A tyrosine on a strand near the end of the chain was the landmark of this site, its broad ring and polar hydroxyl set among small hydrophobic side chains. The target was a ubiquitin-like domain-containing protein from Rhizophagus, possibly just one of its domains, and the binder was a nanobody.

Target sequence: MANISLNCLIVLVGDFNDVQCNAVHQTITISTGQHVSDLENAIRARLELEDVPLSLYQIHPGSVQENKIDSGDPISKYYKGQPDAEFFHVTVYSH

Starting nanobody: DVQLVESGGGSVQAGGSLRLSCAASGRTYIILVMAWFRQAPGKEREFVVAILWRDGNTSYADSVKGRFTISVDNAKDTVYLQMNSLKPEDTAVYYCAAYAVSPRPGKPEIYWGLGTQVTVSS

Backbone model:
Amino acid sequence: MANISLNCLIVLVGDFNDVQCNAVHQTITISTGQHVSDLENAIRARLELEDVPLSLYQIHPGSVQENKIDSGDPISKYYKGQPDAEFFHVTVYSH
Amino acid sequence: DVQLVESGGGSVQAGGSLRLSCAASGRTYIILVMAWFRQAPGKEREFVVAILWRDGNTSYADSVKGRFTISVDNAKDTVYLQMNSLKPEDTAVYYCAAYAVSPRPGKPEIYWGLGTQVTVSS
């Protein structure tokens, strides 16, 4: 297991009357020995989003393809080590 | 850059229907939201509808609820606006908008199409 930093793009769904859909970049450090649910909780804590359901998607460096991340999975299923810091790694949506 | 091309505009009698299309193209951008806005002559551009690209959540302006329906075809990177029970008040140029971000950490930006005219006659 290793500590890794993930660049998360957090999409805050809001009123689109003036095309303001806010997206926040947060870099979250997590251990590959933890679970996706721990990453979700870290995001909630950083943004004070207690009890907000989140949907997370993996983005591979240099790609725009989003692949669903399952809350029940270990982080190590999706990340074996530190991904390239120049890219977003996770997109996060609140329902 | 994300490029947006609208189509499907035209003239129709009140009570009729039209279907607008907006095809998105762009290399390496993550699309977050697709939206339709409209602008009637002498008026400000106003929000019509938006859809969250990934999960399909929608938000409609009150003036179009129950009459307009947005949908997406992810395979074609295309969003559609089905407009039913059209009224003369719906006459406007309809613009497609995309809220998108580069896969490199940075600020999302809004991209606009050139617009397509919709005219509803009494």
């Amino acid at each position: 297991m290793a500590n890794i930093s993930l660049n998360c793009l957090i999409v805050l769904v809001g009123d689109f009357n003036d095309v303001q859909c806010n997206a926040v970049h947060q870099t979250i450090t997590i251990s590959t020995g933890q679970h996706v649910s721990d990453l979700e909780n870290a995001i909630r804590a950083r943004l004070e989003l207690e009890d907000v359901p989140l949907s997370l998607y993996q983005i591979h460096p240099g790609s725009v393809q989003e692949n669903k991340i399952d809350s029940g999975d270990p982080i190590s299923k999706y990340y074996k080590g530190q991904p390239d810091a120049e890219f977003f790694h996770v997109t996060v949506y609140s329902h | 850059d994300v490029q947006l091309v609208e189509s499907g505009g035209g003239s129709v009698q009140a009570g009729g229907s039209l279907r607008l299309s907006c095809a998105a193209s762009g290399r390496t951008y993550i699309i977050l939201v697709m939206a339709w806005f409209r602008q009637a002559p002498g008026k400000e551009r106003e929000f019509v509808v938006a859809i969250l690209w990934r999960d399909g959540n929608t938000s409609y302006a009150d003036s179009v609820k129950g009459r307009f329906t947005i949908s997406v075809d992810n395979a074609k990177d295309t969003v559609y606006l089905q407009m039913n029970s059209l009224k003369p008040e719906d006459t406007a140029v309809y613009y497609c908008a995309a809220y998108a971000v580069s896969p490199r950490p940075g600020k999302p930006e809004i991209y606009w199409g050139l617009g397509t005219q919709v005219t509803v006659s009494s």

That tyrosine was the target's Tyr93. Numbering runs sequentially along each chain rather than by an antibody scheme, and every change was made in the binder. All structures and binding effects here were computed, not measured. The starting design, which had no reliable modelled pose, served as the first running best.

## Variant 1: position 50

Changing alanine 50 to valine in CDR2 scored below the starting design. Neither had a dependable pose, so contacts could not explain the drop.

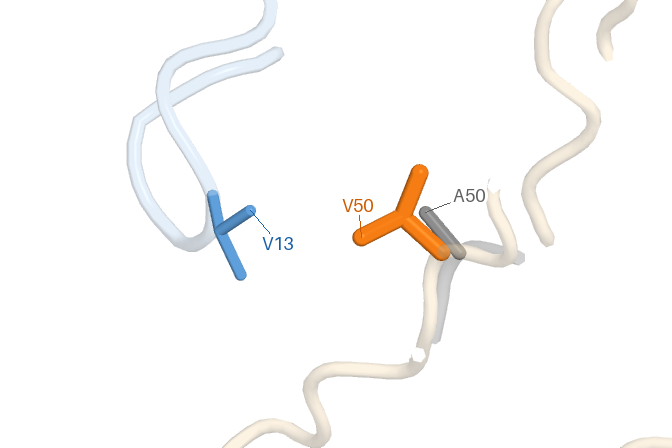
Alanine 50 to valine near target Val13, with the old binder laid onto the new pose, the old side chain gray, the new one orange and the target blue. The close-ups each come from a single predicted structure, whose polar contacts are dashed; only those that persist from model to model count as bonds in the text.

## Variant 2: positions 30 and 33

Isoleucine 30 to tryptophan and valine 33 to alanine, both in CDR1, left computed binding about level. Enlarging one side chain while trimming the other still gave no settled pose, and the starting design remained the running best.

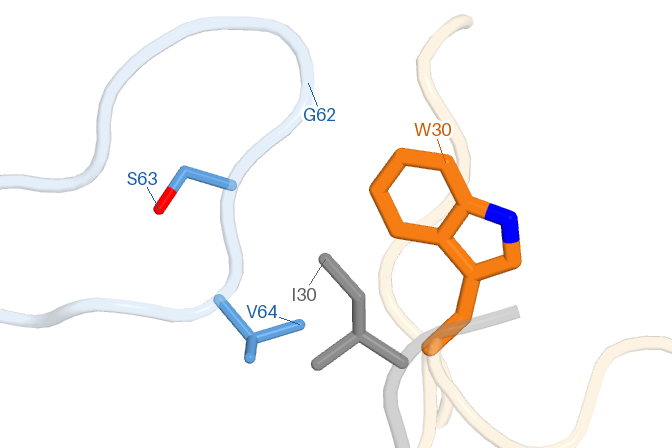
Isoleucine 30 to tryptophan near target Gly62, Ser63 and Val64, with the old binder laid onto the new pose.

## Variant 3: positions 54 and 105

With arginine 54 to tryptophan in CDR2 and proline 105 to leucine in CDR3, computed binding went up sharply. A credible pose appeared, in which Trp54 lay against target Tyr57 and made a backbone hydrogen bond to Tyr93. Leu105 nestled among target Asn7, His25, Glu86, Phe87 and Phe88, a partly aromatic patch that plausibly suited a leucine reaching farther than proline. Both changes were carried forward, their separate effects unresolved.

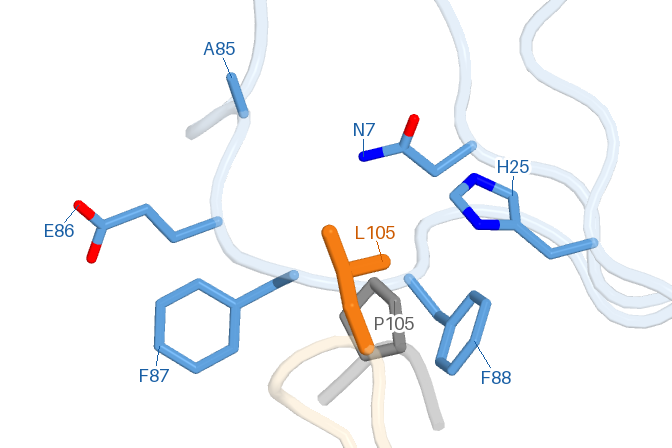
Proline 105 to leucine among target Asn7, His25, Glu86, Phe87 and Phe88.

## Variant 4: positions 32 and 105

Leucine 32 to aspartate in CDR1, with leucine 105 to isoleucine, scored far below the running best, and the pose became unreliable. Leu32 had covered target Leu9 and Val11, where a carboxylate would probably be costly to bury. Isoleucine's earlier branching could also have fitted the Phe88 patch poorly.

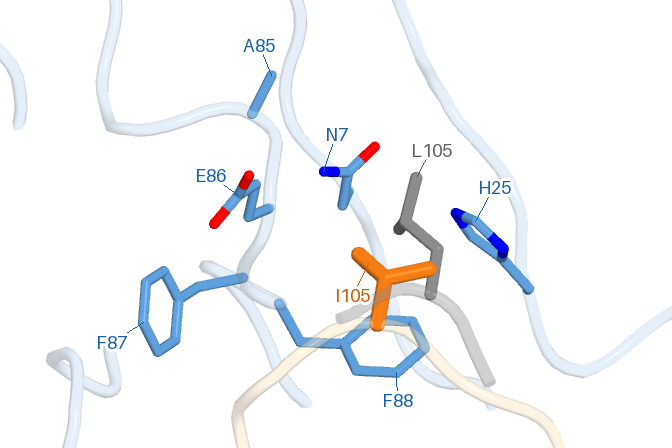
Leucine 105 to isoleucine beside target Asn7, His25, Phe87 and Phe88.

## Variant 5: positions 52 and 55

Computed binding held roughly steady after leucine 52 to tyrosine and aspartate 55 to arginine in CDR2. Tyr52 traded target Tyr93 for Val13, Phe16 and Cys21. Arg55 rested on Tyr93 and His95 but lacked the aspartate's Tyr57 contact and hydrogen bond to His95. Elsewhere the binder gained contact with target Val64 and lost some with Val19. These exchanges may have cancelled out, and neither change was kept.

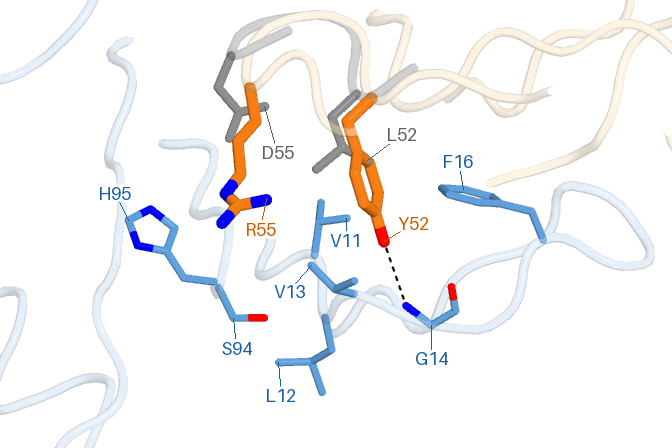
Leucine 52 to tyrosine and aspartate 55 to arginine, with target Val13, Phe16 and His95.

## Variant 6: position 30

Isoleucine 30 to tyrosine sent computed binding down steeply. Ile30 had leaned on target Ile59, and with tyrosine there the model found no trustworthy pose. The ring may have been too large for a spot that suited a compact aliphatic group.

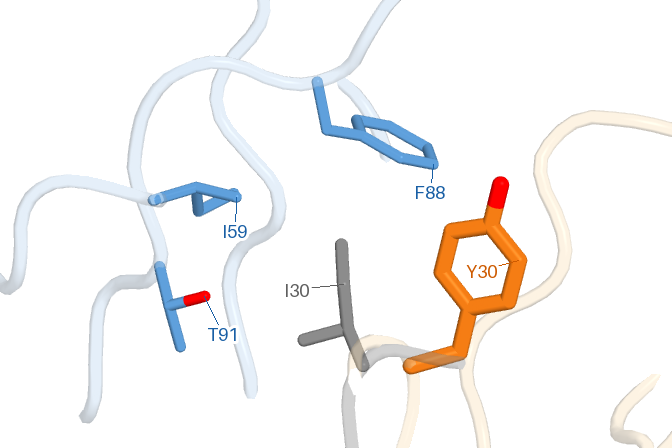
Isoleucine 30 to tyrosine near target Ile59, Phe88 and Thr91, with the variant laid onto the earlier pose.

## Variant 7: positions 32, 103, 106 and 110

This variant combined leucine 32 to lysine with proline 103 to valine, glycine 106 to proline and isoleucine 110 to lysine in CDR3, and scored far below the running best. No firm pose remained. Lysine would bring charge to target Leu9 and Val11, and also replaced the isoleucine lying on Val19 and Gln20. Moving a proline might have disturbed the backbone hydrogen bond between binder Pro103 and target Phe88, but no single cause could be identified.

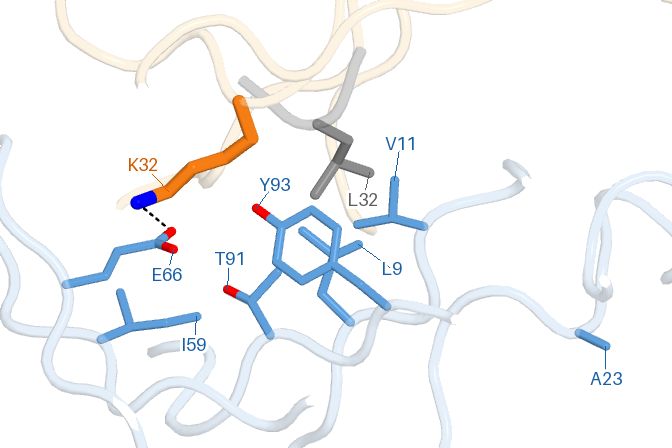
Leucine 32 to lysine near target Leu9, Val11 and Tyr93.

## Variant 8: positions 30, 52, 101 and 105

Isoleucine 30 to leucine, leucine 52 to isoleucine, valine 101 to leucine and leucine 105 to proline together brought a large fall in computed binding. The pose was no longer dependable. The first three preserved hydrophobicity but altered shape against target Ile59, Tyr93, and the Leu9 and Phe88 pair, respectively. The fourth restored the starting proline, making loss of the leucine's broad contact a plausible contributor.

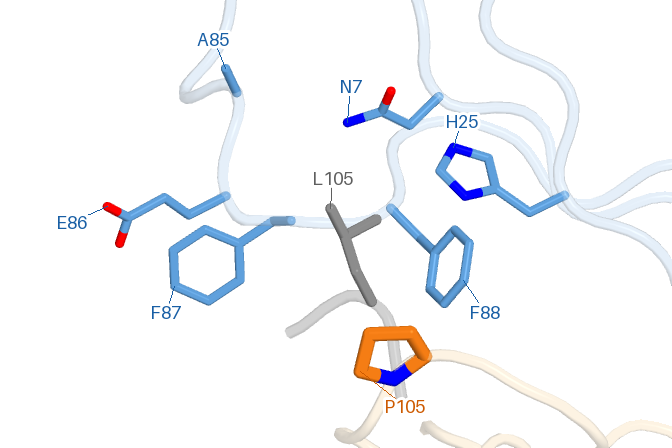
Leucine 105 to proline by target Asn7, His25 and Phe88, with the variant laid onto the earlier pose.

## Variant 9: positions 52, 54, 55 and 104

A variant carrying leucine 52 to tryptophan, tryptophan 54 to tyrosine, aspartate 55 to leucine and arginine 104 to asparagine also scored far below the running best. It had no convincing pose. Leucine could not reproduce Asp55's hydrogen bond to target His95, nor asparagine the salt bridge from Arg104 to target Glu86. Those losses, or the rearranged rings near target Tyr57 and Tyr93, could have been responsible.

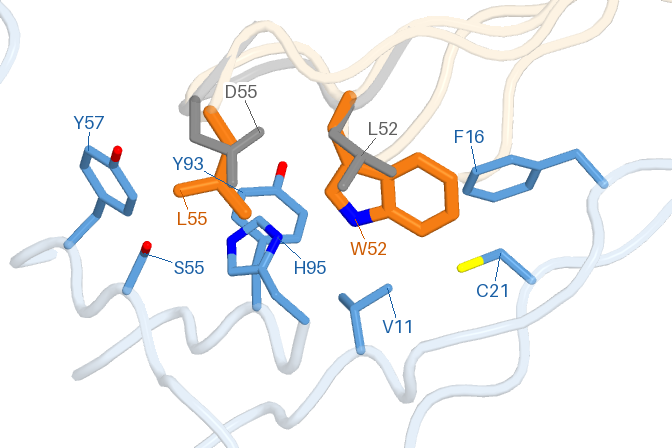
Leucine 52 to tryptophan and aspartate 55 to leucine near target Tyr57, Tyr93 and His95, with the variant laid onto the earlier pose.

## Variant 10: positions 32, 50, 55 and 99

Leucine 32 to tyrosine, alanine 50 to tryptophan, aspartate 55 to glutamate and tyrosine 99 to lysine raised computed binding. Tyr32 retained target Leu9, Val11 and the backbone bond to Tyr93, while adding packing against Ala23 and Tyr93. Trp50 spread over target Val13, Gln20 and Cys21, where alanine had met only Phe16. The longer Glu55 hydrogen-bonded to target Ser55 as well as His95.

In CDR3, Lys99 bonded to the target backbone at Gln20 and Cys21, where tyrosine had bonded at Cys21 and Ala23. Wider coverage may have outweighed contacts lost elsewhere with target Phe16, Asn17 and Val19. All four changes entered the running best as a group.

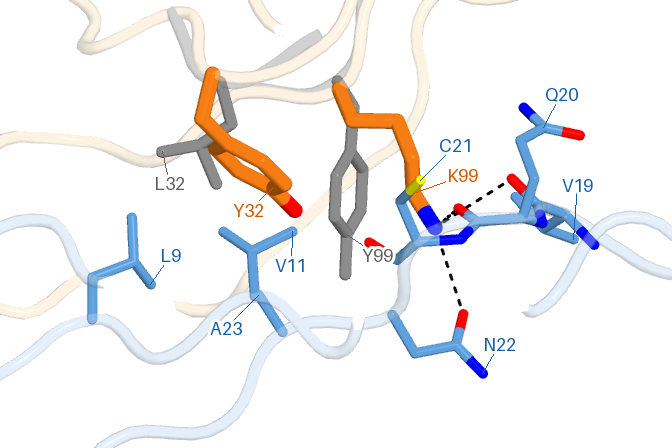
Leucine 32 to tyrosine and tyrosine 99 to lysine, with target Leu9, Val11, Gln20, Cys21 and Ala23.

## Variant 11: position 54

Tryptophan 54 to alanine scored above the running best. Alanine gave up the contact with target Glu66 and the backbone bond to Tyr93, yet still lay against Tyr57 and Tyr93, while binder Ile30 gained contact with target Val64. Removing the bulky ring may have let the loops settle more comfortably. The change was carried forward.

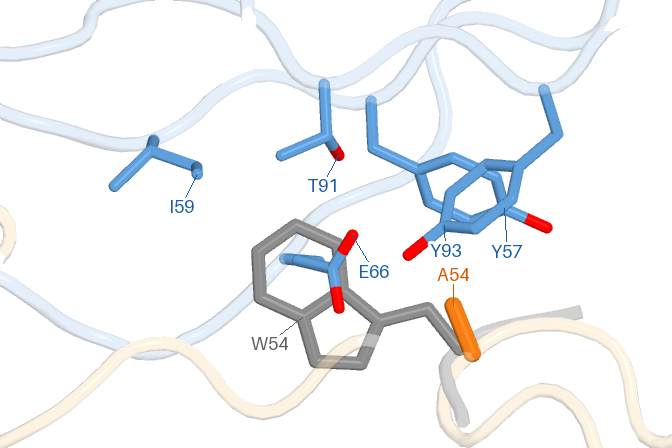
Tryptophan 54 to alanine beside target Tyr57, Glu66 and Tyr93.

## Variant 12: positions 32, 99, 101 and 105

Computed binding went down heavily with tyrosine 32 to phenylalanine, lysine 99 to arginine, valine 101 to proline and leucine 105 to proline. The model lost its clear pose. The first two were chemically mild, though they altered the contacts with target Tyr93 and the Gln20 backbone. The prolines replaced two side chains resting on target Phe88 and could have distorted CDR3, a likely but unseparated cause.

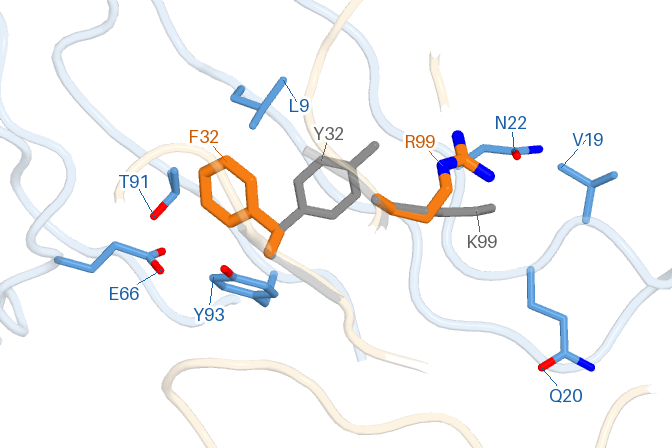
Tyrosine 32 to phenylalanine and lysine 99 to arginine near target Leu9, Gln20 and Tyr93, with the variant laid onto the earlier pose.

## Variant 13: positions 29, 33, 55 and 105

Tyrosine 29 to glycine, valine 33 to leucine, glutamate 55 to threonine and leucine 105 to alanine scored far below the running best, with no reliable pose. In CDR1, Tyr29 had only grazed target Val64, and Val33 had sat against Cys21. Threonine was probably too short for glutamate's bonds to target Ser55, Tyr57 and His95, and alanine too small to fill the Phe88 patch. Any of the four could have contributed.

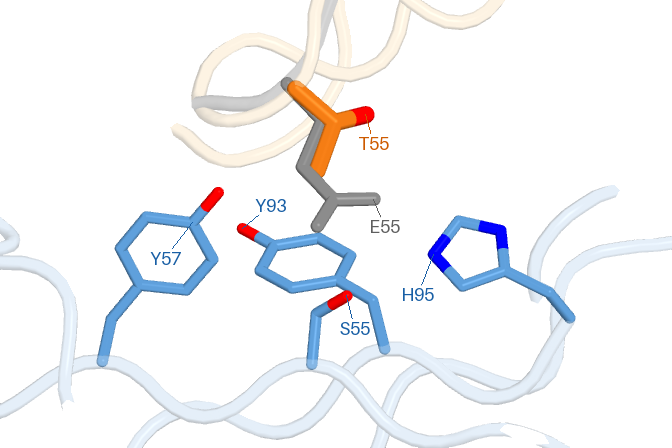
Glutamate 55 to threonine near target Ser55, Tyr57 and His95, with the variant laid onto the earlier pose.

## Variant 14: position 53

Tryptophan 53 to arginine in CDR2 made little difference to computed binding. A glancing contact with target Glu66 became a salt bridge, and binder Pro103 picked up target Val64. The charge pairing may only have repaid the cost of shedding water, and the change was not kept.

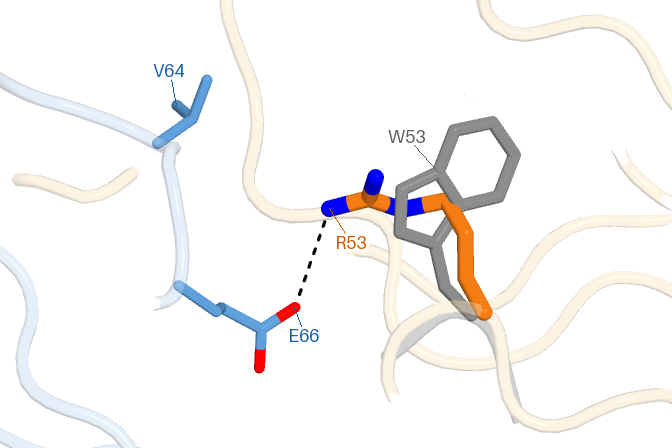
Tryptophan 53 to arginine near target Val64 and Glu66.

## Variant 15: position 107

After lysine 107 to proline in CDR3, computed binding was essentially unchanged. Neither residue touched the target consistently, which probably explained the tolerance. The running best retained lysine.

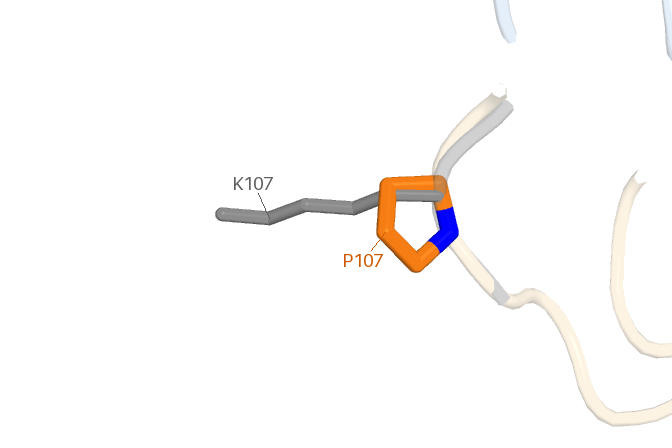
Lysine 107 to proline, with no target residue close enough to be drawn.

## Variant 16: position 33

Valine 33 to tryptophan scored far below the running best. Tryptophan still met target Cys21, but binder Trp50 lost target Val13, Lys99 lost its bond to the Gln20 backbone, and Arg27 lost Val64. The large ring seemed to push neighbouring contacts apart.

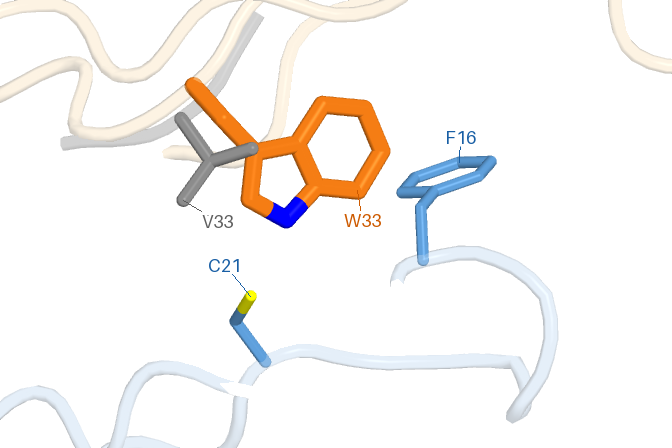
Valine 33 to tryptophan beside target Phe16 and Cys21.

## Variant 17: positions 57 and 103

With asparagine 57 to serine in CDR2 and proline 103 to valine, computed binding went down. Position 57 only brushed target His95 either way. Val103 preserved the backbone bond to target Phe88 and added contact with Phe87. Despite small gains at target His95 and Cys21, binder Ile30 lost Val64, and Glu55 lost its bonds to Ser55 and Tyr57. Proline's rigidity may have helped position the loop.

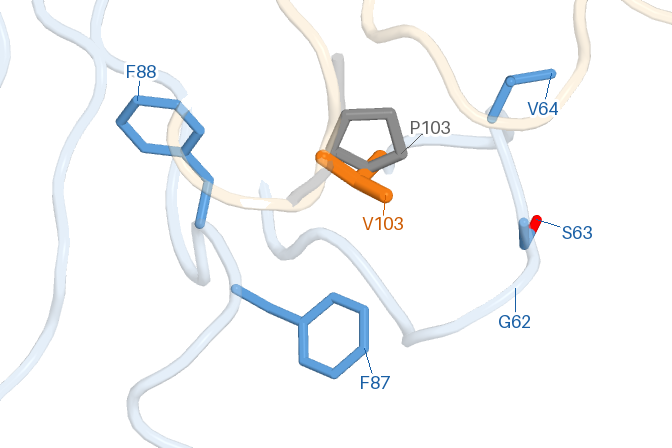
Proline 103 to valine near target Val64, Phe87 and Phe88.

## Variant 18: position 30

Isoleucine 30 to aspartate caused a large drop in computed binding. Isoleucine had fitted among target Ile59, Val64 and Phe88, whereas aspartate made no lasting contact, presumably preferring water to that hydrophobic cluster. Binder Arg27, Tyr32 and Ala54 also lost packing against target Val64, Tyr93 and Tyr57, respectively.

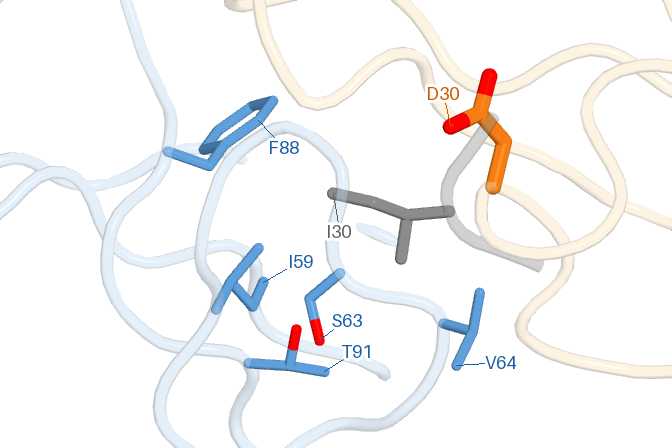
Isoleucine 30 to aspartate near target Ile59, Val64 and Phe88.

## Variant 19: positions 57 and 110

Asparagine 57 to serine with isoleucine 110 to threonine scored about level with the running best and was not kept. Position 57 again skimmed target His95, and position 110 had no stable contact before or after. Binder Ala54 gained a backbone bond to target Tyr57 and Glu55 gained packing on His95, while the bonds from Glu55 to Ser55 and Tyr57 and from Lys99 to Gln20 disappeared. Since Ser57 and the same Glu55 losses were tolerated here, Val103 became the likelier cause of the drop in variant 17.

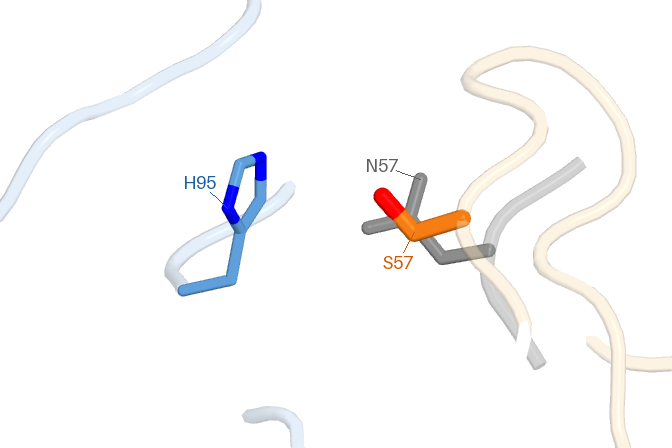
Asparagine 57 to serine near target His95.

## The final design

Variant 11 was the overall best, scoring far above the start with a confidently predicted interface. It differed from the starting nanobody at Tyr32, Trp50, Ala54, Glu55, Lys99 and Leu105.

Final sequence: DVQLVESGGGSVQAGGSLRLSCAASGRTYIIYVMAWFRQAPGKEREFVVWILWAEGNTSYADSVKGRFTISVDNAKDTVYLQMNSLKPEDTAVYYCAAKAVSPRLGKPEIYWGLGTQVTVSS

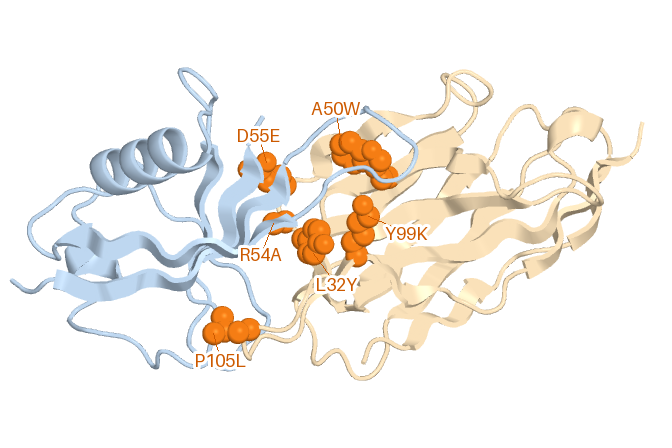
The whole final complex, with the target pale blue, the binder pale orange and the side chains that differ from the start as orange spheres.

The predictions favored a binder that covered the target's hydrophobic patches with closely sized side chains. Binder Ile30 suited target Ile59, Val64 and Phe88. Tyr32 spanned Leu9, Val11, Ala23 and Tyr93, Trp50 covered Val13 and Cys21, and Leu52 joined Val13 to Tyr93. Small residues did better than tryptophan at binder 33, against Cys21, and at 54, against Tyr57 and Tyr93.

In CDR3, the modelled interface rested on Val101, Pro103 and Leu105 around target Phe88. Every variant that replaced Leu105 lost its pose, though always alongside other changes. Polar partners completed the site, with binder Glu55 facing target Ser55, Tyr57 and His95, Lys99 facing the Gln20 backbone, and Arg104 facing Glu86.

The predictions argued against aspartate or tyrosine at binder 30, bulk at 33 and, less directly, charge at 32 or loss of proline at 103. The substitutions tried at 53, 57, 107 and 110 could be accommodated but offered no computed gain.